# Binder substitutions against phycobiliprotein ApcE

The target is the PBS-linker domain of phycobiliprotein ApcE from Pyropia yezoensis.

Target sequence: NDIQSRISQGVTSLRDQSIVFEVNSDSNKEMLEQALRAAYRQIFERDLNSFSVGGEFLDIKSAFLNRQICVKELVEKLALSELYGKEFYQPYPNTKVIELGTKHILGRAPNNQAEIRFFNQILASKGLSAFISNLVESVEYNAVYGKDTVPYRRFPTLPAANFPNTETLYNRLTKQDISIVV

Starting minibinder sequence: DREIIILRISRVLDKLQGPEPSMRQKLEAIYDLLMNLEGYAEGNEEMERIVRRLMRRFERFVKRYNEGDRDLNTRRFIRRMIRGFREFRRLARR

In silico complex, binder last:
């Protein structure tokens, strides 16, 4: 049971859990196809039809289903595709492109204006491909997803100063000293 | 906020010592904590030095872990991260 397996792995998000798709050497073709569909939905925000996207996606799909590329490589190729640029880069100002790319690849919105400015230096001076590669090669991407996990929507812990009652919520979620309440 | 950062360190330390979180989940928790500590440490050179050391160790470990390195010592990595987080917490308590 995939859902129960995900829950038993101790996902610590503060909100509803995303279904996590991980591919390993034991994954069958159905699992690879599920991961591919999950990657399409995460990166393009919809299902993709091979006929609507041209031959570049046929090659990417074939490489992934034949295990020639890992999930991380799949994600990068999808985000570097001509279609991605048309849908999520060309119509938008840089700040929106950064918001979308961060959501698609890291599973979260940018944390603050400093992060937006950092990514804008890359995007403005080196272009979309450099921005995408920076996200996929980031410490965060590799720590959270590694090579084999499809990115998913995340609810990262907010900075300590931003939420009242964070300590109270945390104590309810852990088996700490029950005598604390006065 | 000092008390909140101390609490967050303590909660991550509990996760790192427990059996339930997978290694991938521990790595995510460590990354999130390091980002919080980096922000908190701004302007404090001693704290900044600790965070930089921990981040470098974390980055090296993540790369080897994702590459499937058979010589990787995960227990030693966790112990060293725990020691570093405890060192940071001690400074925060001053």
């Amino acid at each position: 049971n995939d859902i129960q397996s995900r829950i038993s792995q101790g996902v610590t998000s503060l909100r509803d859990q995303s279904i996590v798709f991980e591919v390993n050497s034991d994954s069958n073709k159905e699992m690879l196809e599920q991961a591919l569909r999950a990657a399409y939905r995460q990166i393009f925000e919809r299902d993709l039809n091979s006929f609507s996207v041209g031959g570049e996606f046929l090659d990417i799909k074939s490489a992934f289903l034949n295990r020639q590329i890992c999930v991380k490589e799949l994600v990068e190729k999808l985000a570097l595709s001509e279609l991605y640029g048309k849908e999520f880069y060309q119509p938008y100002p840089n700040t929106k492109v950064i918001e979308l790319g961060t959501k698609h690849i890291l599973g979260r919105a940018p944390n603050n204006q400093a992060e937006i400015r950092f990514f804008n230096q890359i995007l403005a001076s080196k272009g979309l491909s450099a921005f995408i590669s920076n996200l996929v090669e980031s410490v965060e991407y590799n720590a959270v997803y590694g090579k084999d996990t499809v990115p998913y929507r995340r609810f990262p812990t907010l900075p300590a100063a931003n939420f009242p009652n964070t300590e109270t919520l945390y104590n309810r979620l852990t088996k700490q000293d029950i005598s604390i309440v006065v | 906020d000092r008390e909140i950062i101390i609490l967050r360190i303590s909660r991550v330390l509990d996760k790192l010592q427990g059996p339930e979180p997978s290694m991938r989940q521990k790595l995510e928790a460590i990354y999130d904590l390091l980002m919080n500590l980096e922000g908190y440490a701004e302007g404090n050179e001693e704290m900044e030095r600790i965070v930089r050391r921990l981040m470098r160790r974390f980055e090296r470990f993540v790369k080897r872990y994702n590459e499937g390195d058979r010589d990787l010592n995960t227990r030693r990595f966790i112990r060293r991260m725990i020691r570093g987080f405890r060192e940071f917490r001690r400074l925060a308590r001053r």

Every structure here, and every gain, loss or tie, is computed rather than measured.

## 1. Position 7

Binder leucine 7, which grazes target Asn171 from helix 1, changes to asparagine. Predicted affinity is roughly maintained, and the starting design remains the parent sequence.

Asn7 finds no steady partner. The pose shifts, costing binder Arg8 its contacts and Tyr31 its hydrogen bond, so these may be dispensable.

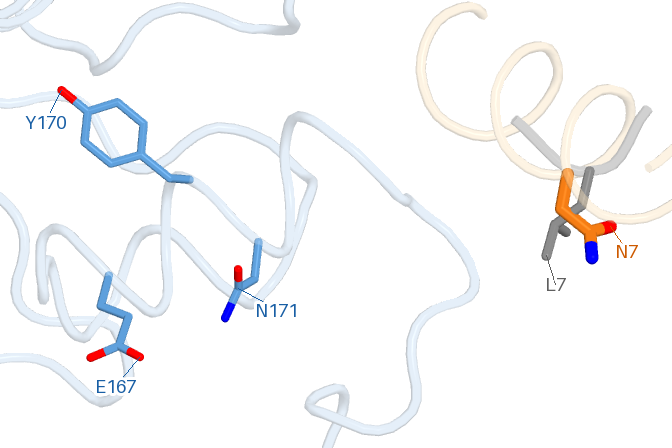
Leucine 7 to asparagine, with the old side chain gray, the new one orange, and target Glu167, Tyr170 and Asn171 blue. Throughout, dashed lines are the polar contacts of just the one model drawn; the text follows the consensus of the predictions, so the two can differ.

## 2. Positions 24, 27 and 66

The substitutions are arginine 24 to leucine, leucine 27 to tyrosine and asparagine 66 to tyrosine. Arg24 and Asn66 hydrogen-bond to the target backbone at Asn142. Arg24 also bonds to target Ala143 and rests against Val144, while Leu27 brushes Ala143.

The variant is predicted to bind far worse and is dropped. No reliable pose emerges, but lost backbone bonds and crowding are plausible causes.

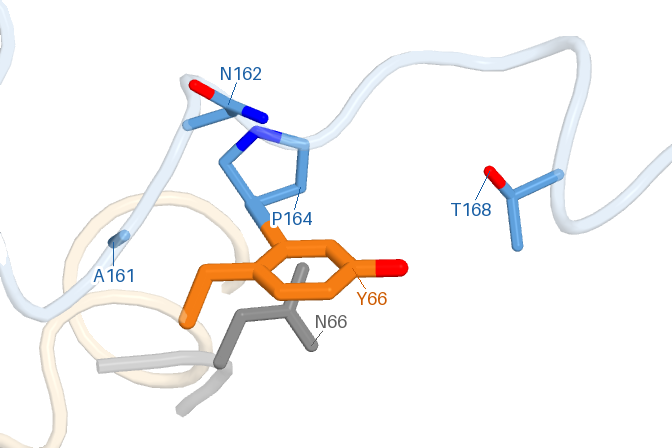
Asparagine 66 to tyrosine, with the old binder overlaid on the new pose, near target Asn162 and Pro164.

## 3. Positions 8, 11 and 15

Helix 1 takes arginine 8 to leucine, arginine 11 to alanine and lysine 15 to phenylalanine. Arg8 touches target Thr157 and bonds to the Leu158 backbone, Arg11 bonds to target Asn171, and Lys15 has no steady partner.

Set against the parent sequence, the variant has superior predicted binding and replaces it. In a different pose, Leu8 meets target Leu158, while Ala11 and Phe15 make no lasting contact. A less charged helix may suit this partly nonpolar surface, though no single substitution can be credited.

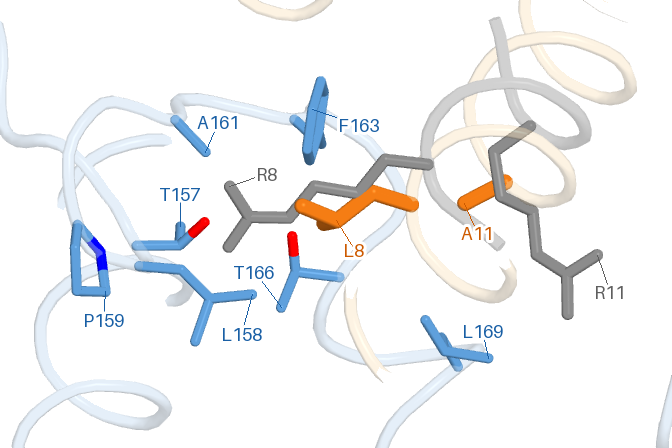
Arginine 11 to alanine and arginine 8 to leucine, near target Thr157, Leu158 and Phe163.

## 4. Position 8

The model here is leucine 8 to arginine, replacing a side chain that lies against target Leu158. It appears to impair predicted binding and is not kept.

Arg8 hydrogen-bonds to target Thr166 and the Pro159 backbone. Helix 1 gains other contacts, but binder Arg24 leaves target Val144, so the cost may lie in the shifted pose.

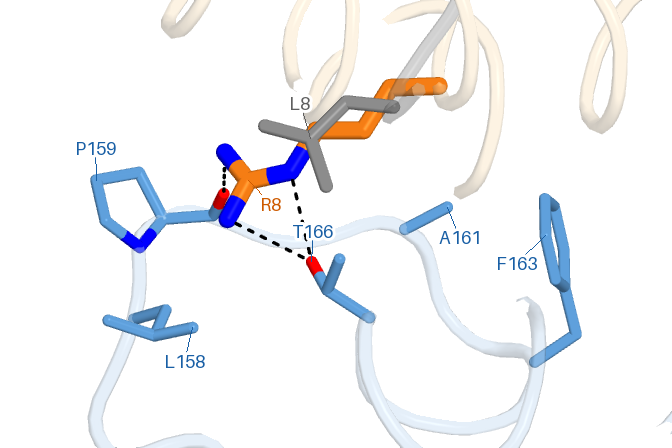
Leucine 8 to arginine, near target Leu158, Pro159 and Thr166.

## 5. Positions 1, 8 and 36

Leucine 8 to arginine now comes with aspartate 1 to serine and asparagine 36 to glutamine. Leu8 contacts target Leu158, the terminal Asp1 is unengaged, and Asn36 skims target Pro159, Ala160 and Phe163.

Next to the parent sequence, which stays, the variant is predicted to bind about equally well. Arg8 bonds to the backbone of target Gln9, and binder Glu3 pairs with target Arg6 but nears the like-charged Asp2. Ser1 and Gln36 have no steady partners. Gains and losses may cancel.

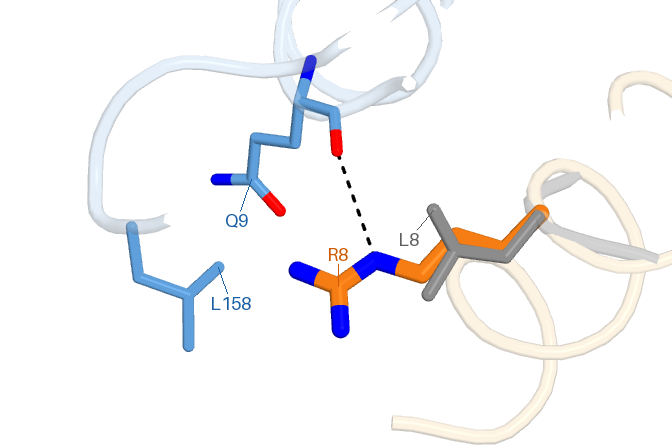
Leucine 8 to arginine, with the old binder overlaid on the new pose, showing target Gln9 and Leu158.

## 6. Position 93

Arginine 93 to phenylalanine alters a helix 4 residue outside the interface. The variant is predicted to be about as effective a binder as the parent sequence, which is retained.

Phe93 also stays clear of the target, which probably explains the tie despite added contacts elsewhere.

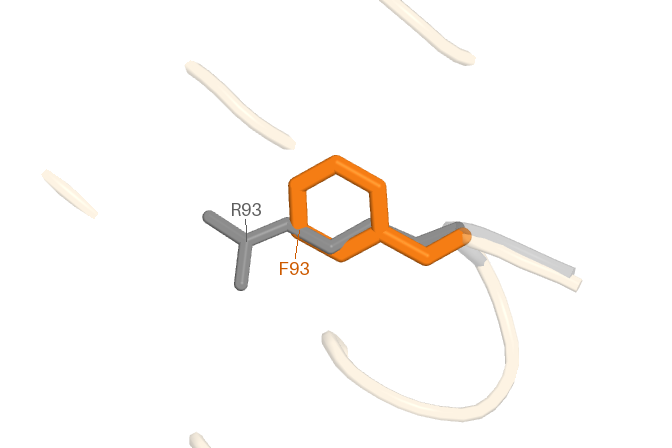
Arginine 93 to phenylalanine, with the old binder overlaid on the new pose and no target residue close enough to draw.

## 7. Positions 1, 8 and 28

This trial combines aspartate 1 to serine, leucine 8 to arginine and glutamate 28 to threonine. Asp1 is unengaged and Leu8 touches target Leu158. Glu28, in helix 2, lies against target Val144 and forms a salt bridge with Arg154.

Predicted affinity improves, and this becomes the parent sequence. Ser1 stays free, Arg8 leans on target Phe163, and Thr28 keeps the Val144 contact without the salt bridge. A short, branched side chain may fit better beside that valine, although this trial does not isolate it.

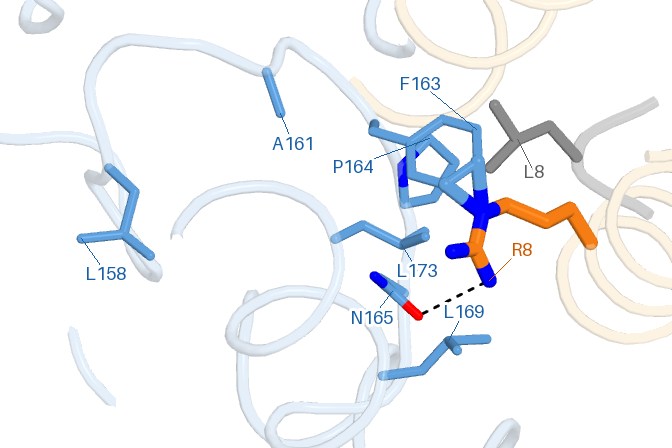
Leucine 8 to arginine, near target Leu158, Phe163 and Pro164.

## 8. Position 28

Threonine 28 to phenylalanine enlarges the side chain facing target Val144. The variant is expected to bind far worse and is discarded.

Phe28 reaches target Val144, Arg154, Asn162 and Phe163, but binder Arg8 loses Phe163 and binder Phe15 loses target Val11 and Arg15. The ring probably forces a poorer fit despite touching more residues.

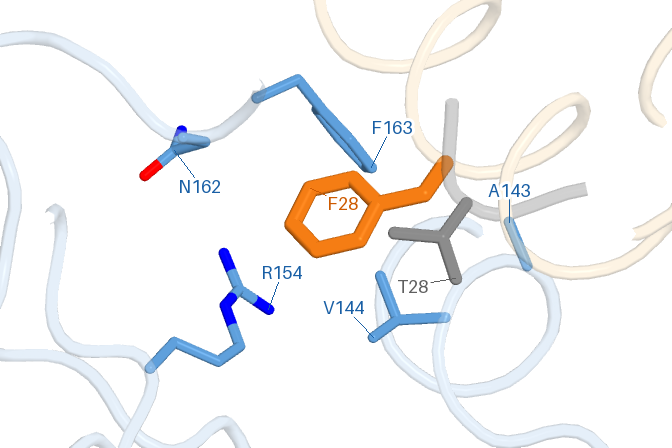
Threonine 28 to phenylalanine, near target Val144, Arg154 and Phe163.

## 9. Positions 8, 32 and 39

The substitutions are arginine 8 to tryptophan, aspartate 32 to methionine and glycine 39 to phenylalanine. Arg8 touches target Phe163, Asp32 forms a salt bridge with target Arg154, and Gly39 is unengaged.

Set against the parent sequence, the variant has inferior computed binding and is dropped. Trp8 spreads across target Ala161 to Pro164, Met32 meets target Leu14 and Phe163, and Phe39 reaches target Thr168, Asn171 and Arg172. However, the salt bridge disappears, and binder Glu59 and Val62 release target Val139 and Ala143. These losses may outweigh the new packing.

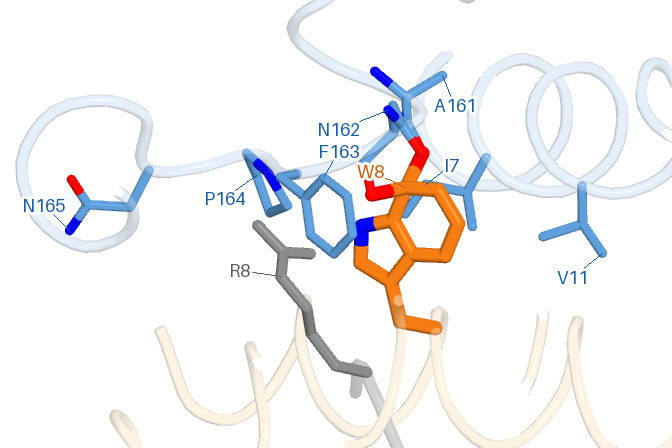
Arginine 8 to tryptophan, near target Ile7, Val11, Asn162 and Phe163.

## 10. Position 36

Modeled here is asparagine 36 to glutamine, lengthening a helix 2 residue that touches target Phe163. It appears to enhance predicted binding slightly and enters the parent sequence.

Gln36 has no steady partner, and binder Phe15 loses its packing, so the contacts do not explain the gain. This sequence differs from trial 5 only at position 28, which indirectly supports threonine over glutamate there.

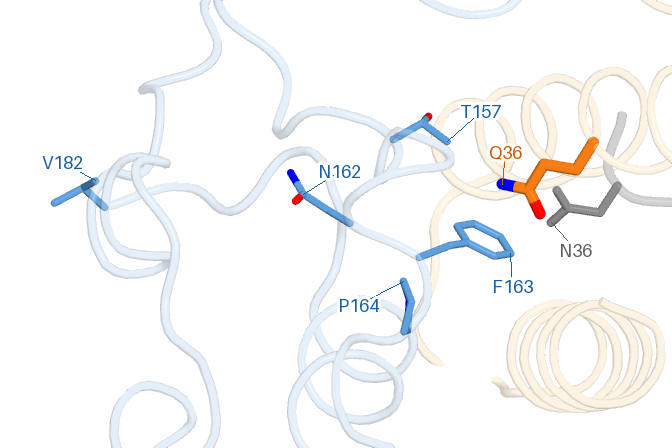
Asparagine 36 to glutamine, near target Asn162, Phe163 and Pro164.

## 11. Position 75

Arginine 75 to glutamate reverses a helix 4 charge with no steady target contact. Next to the parent sequence, the variant is predicted to bind about equally well and is not kept.

Helix 1 gains contacts, but Glu75 remains unengaged, suggesting that charge here matters little.

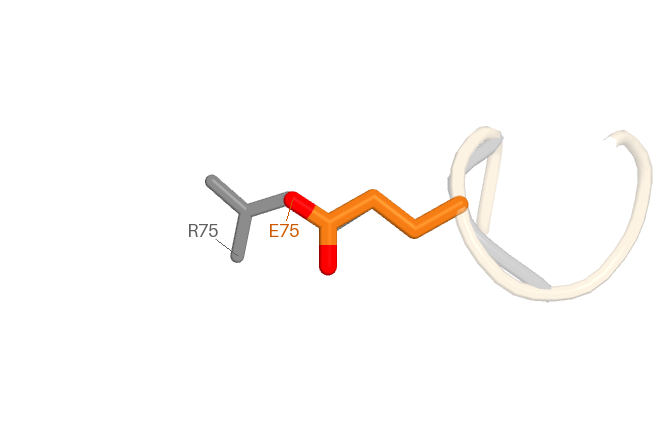
Arginine 75 to glutamate, with the old binder overlaid on the new pose and no target residue within drawing range.

## 12. Position 3

Glutamate 3 to alanine trims a helix 1 residue lacking a target partner. The variant is modeled as a similarly effective binder, so the parent sequence stands.

Ala3 only brushes target Glu167, and the shifted helix adds contacts without evident benefit. The position seems peripheral.

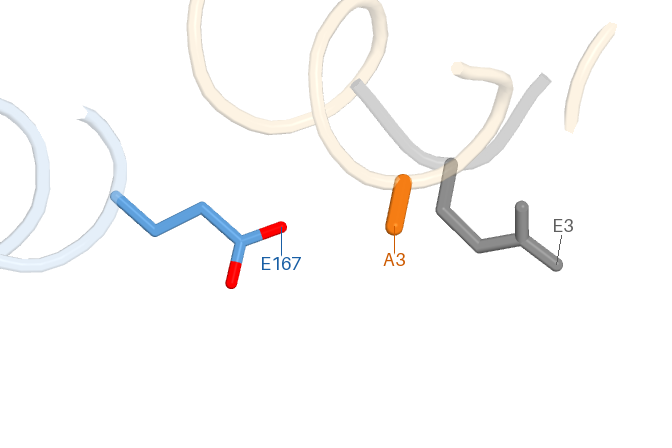
Glutamate 3 to alanine, beside target Glu167.

## 13. Positions 24, 58 and 66

This trial makes arginine 24 to asparagine, phenylalanine 58 to methionine and asparagine 66 to threonine. Arg24 and Asn66 hold the target backbone around Asn142, with Arg24 also touching target Val144 and Tyr145. Phe58 covers target Val139 and Ala143.

Predicted affinity worsens sharply, and the variant is dropped. Its placement is uncertain, but shorter side chains at 24 and 66 may fail to reach the backbone.

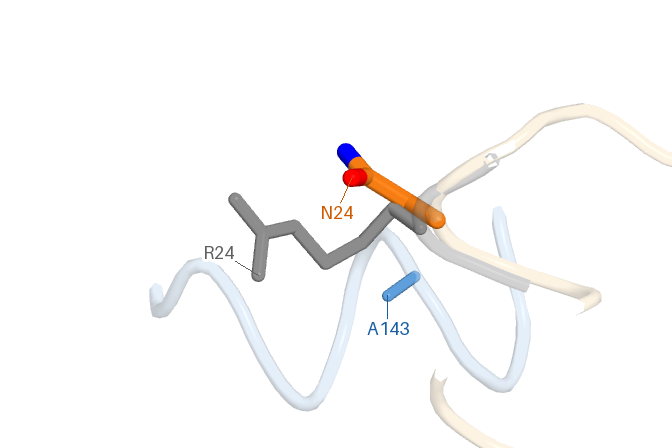
Arginine 24 to asparagine, with the old binder overlaid on the new pose, near target Ala143.

## 14. Position 58

Phenylalanine 58 to tyrosine adds a hydroxyl to the helix 3 ring covering target Val139 and Ala143. The variant is predicted to bind far worse and is set aside.

There is no dependable structure to inspect. One inference is that this nonpolar patch offers the hydroxyl neither room nor a bonding partner.

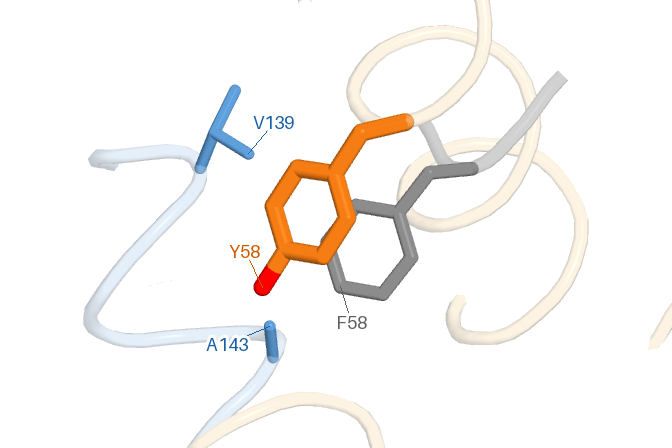
Phenylalanine 58 to tyrosine, beside target Val139 and Ala143.

## 15. Positions 31, 32 and 62

The substitutions are tyrosine 31 to arginine, aspartate 32 to methionine and valine 62 to tyrosine. Tyr31 lies across target Val139 and Glu140, Asp32 pairs with target Arg154, and Val62 fits against target Asn142 and Ala143.

Set against the parent sequence, which remains, predicted binding is far inferior. The pose is unresolved, so the lost ring at 31, lost charge at 32 and extra bulk at 62 are all possible causes.

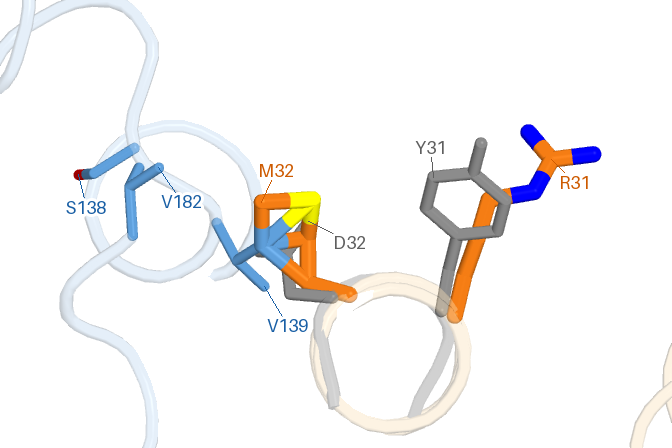
Aspartate 32 to methionine and tyrosine 31 to arginine, with the old binder overlaid on the new pose, showing target Ser138, Val139 and Val182.

## 16. Positions 25, 31 and 66

Modeled together are glutamine 25 to tyrosine, tyrosine 31 to arginine and asparagine 66 to tyrosine. Gln25 is unengaged, Tyr31 touches target Val139 and Glu140, and Asn66 bonds to the backbone of target Asn142.

The combination appears to impair predicted binding severely and is dropped. No trustworthy pose results. The substitutions at 31 and 66 each occur in another poor variant, which casts suspicion on both without isolating either.

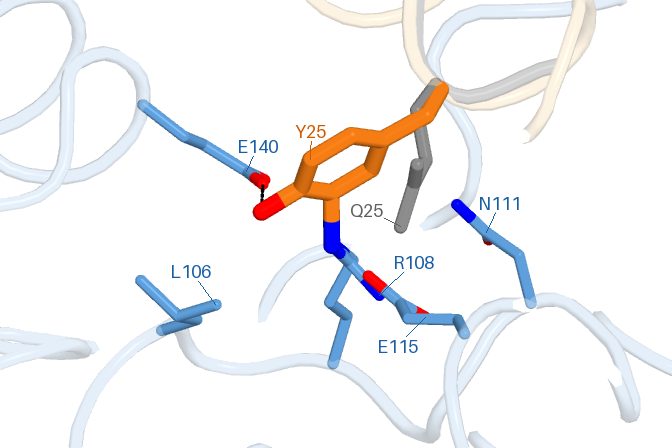
Glutamine 25 to tyrosine, with the old binder overlaid on the new pose, showing target Arg108, Glu115 and Glu140.

## What the predictions favor

The best design comes from trial 10 and is predicted to bind far better than the start. It carries Ser1, Ala11, Phe15, Thr28 and Gln36, with position 8 back to arginine.

Final sequence: SREIIILRISAVLDFLQGPEPSMRQKLTAIYDLLMQLEGYAEGNEEMERIVRRLMRRFERFVKRYNEGDRDLNTRRFIRRMIRGFREFRRLARR

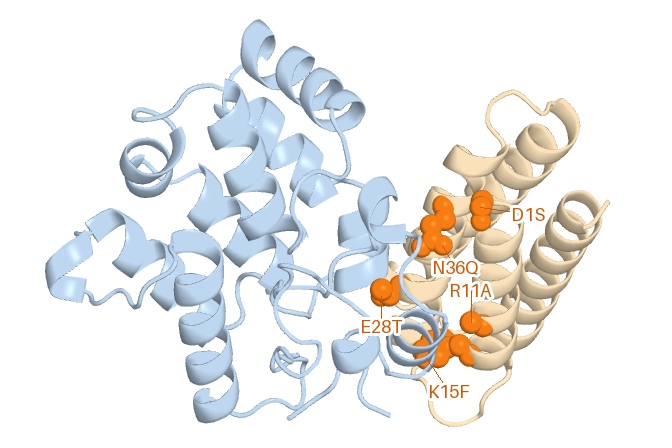
The final complex, with the target pale blue, the binder pale orange, and side chains differing from the start as orange spheres.

The predictions favor binder helices 2 and 3 fitted closely around target Val139 to Tyr145. Binder Arg24 and Asn66 donate hydrogen bonds to the target backbone, Tyr31 and Phe58 supply aromatic packing, Glu59 and Val62 pack alongside, and acidic Asp32 pairs with target Arg154. The clearest preferences are compact threonine at 28 and a ring without a hydroxyl at 58. The rest are inferred from contacts and combined substitutions.

Helix 1 is more adaptable, ending with nonpolar Ile4, Leu7 and Ala11 against target Phe163 and Tyr170, and the tested helix 4 positions matter little. The predictions argue against bulk at 28, tyrosine at 58, and trading the backbone bonds or the Asp32 salt bridge for more hydrophobic surface.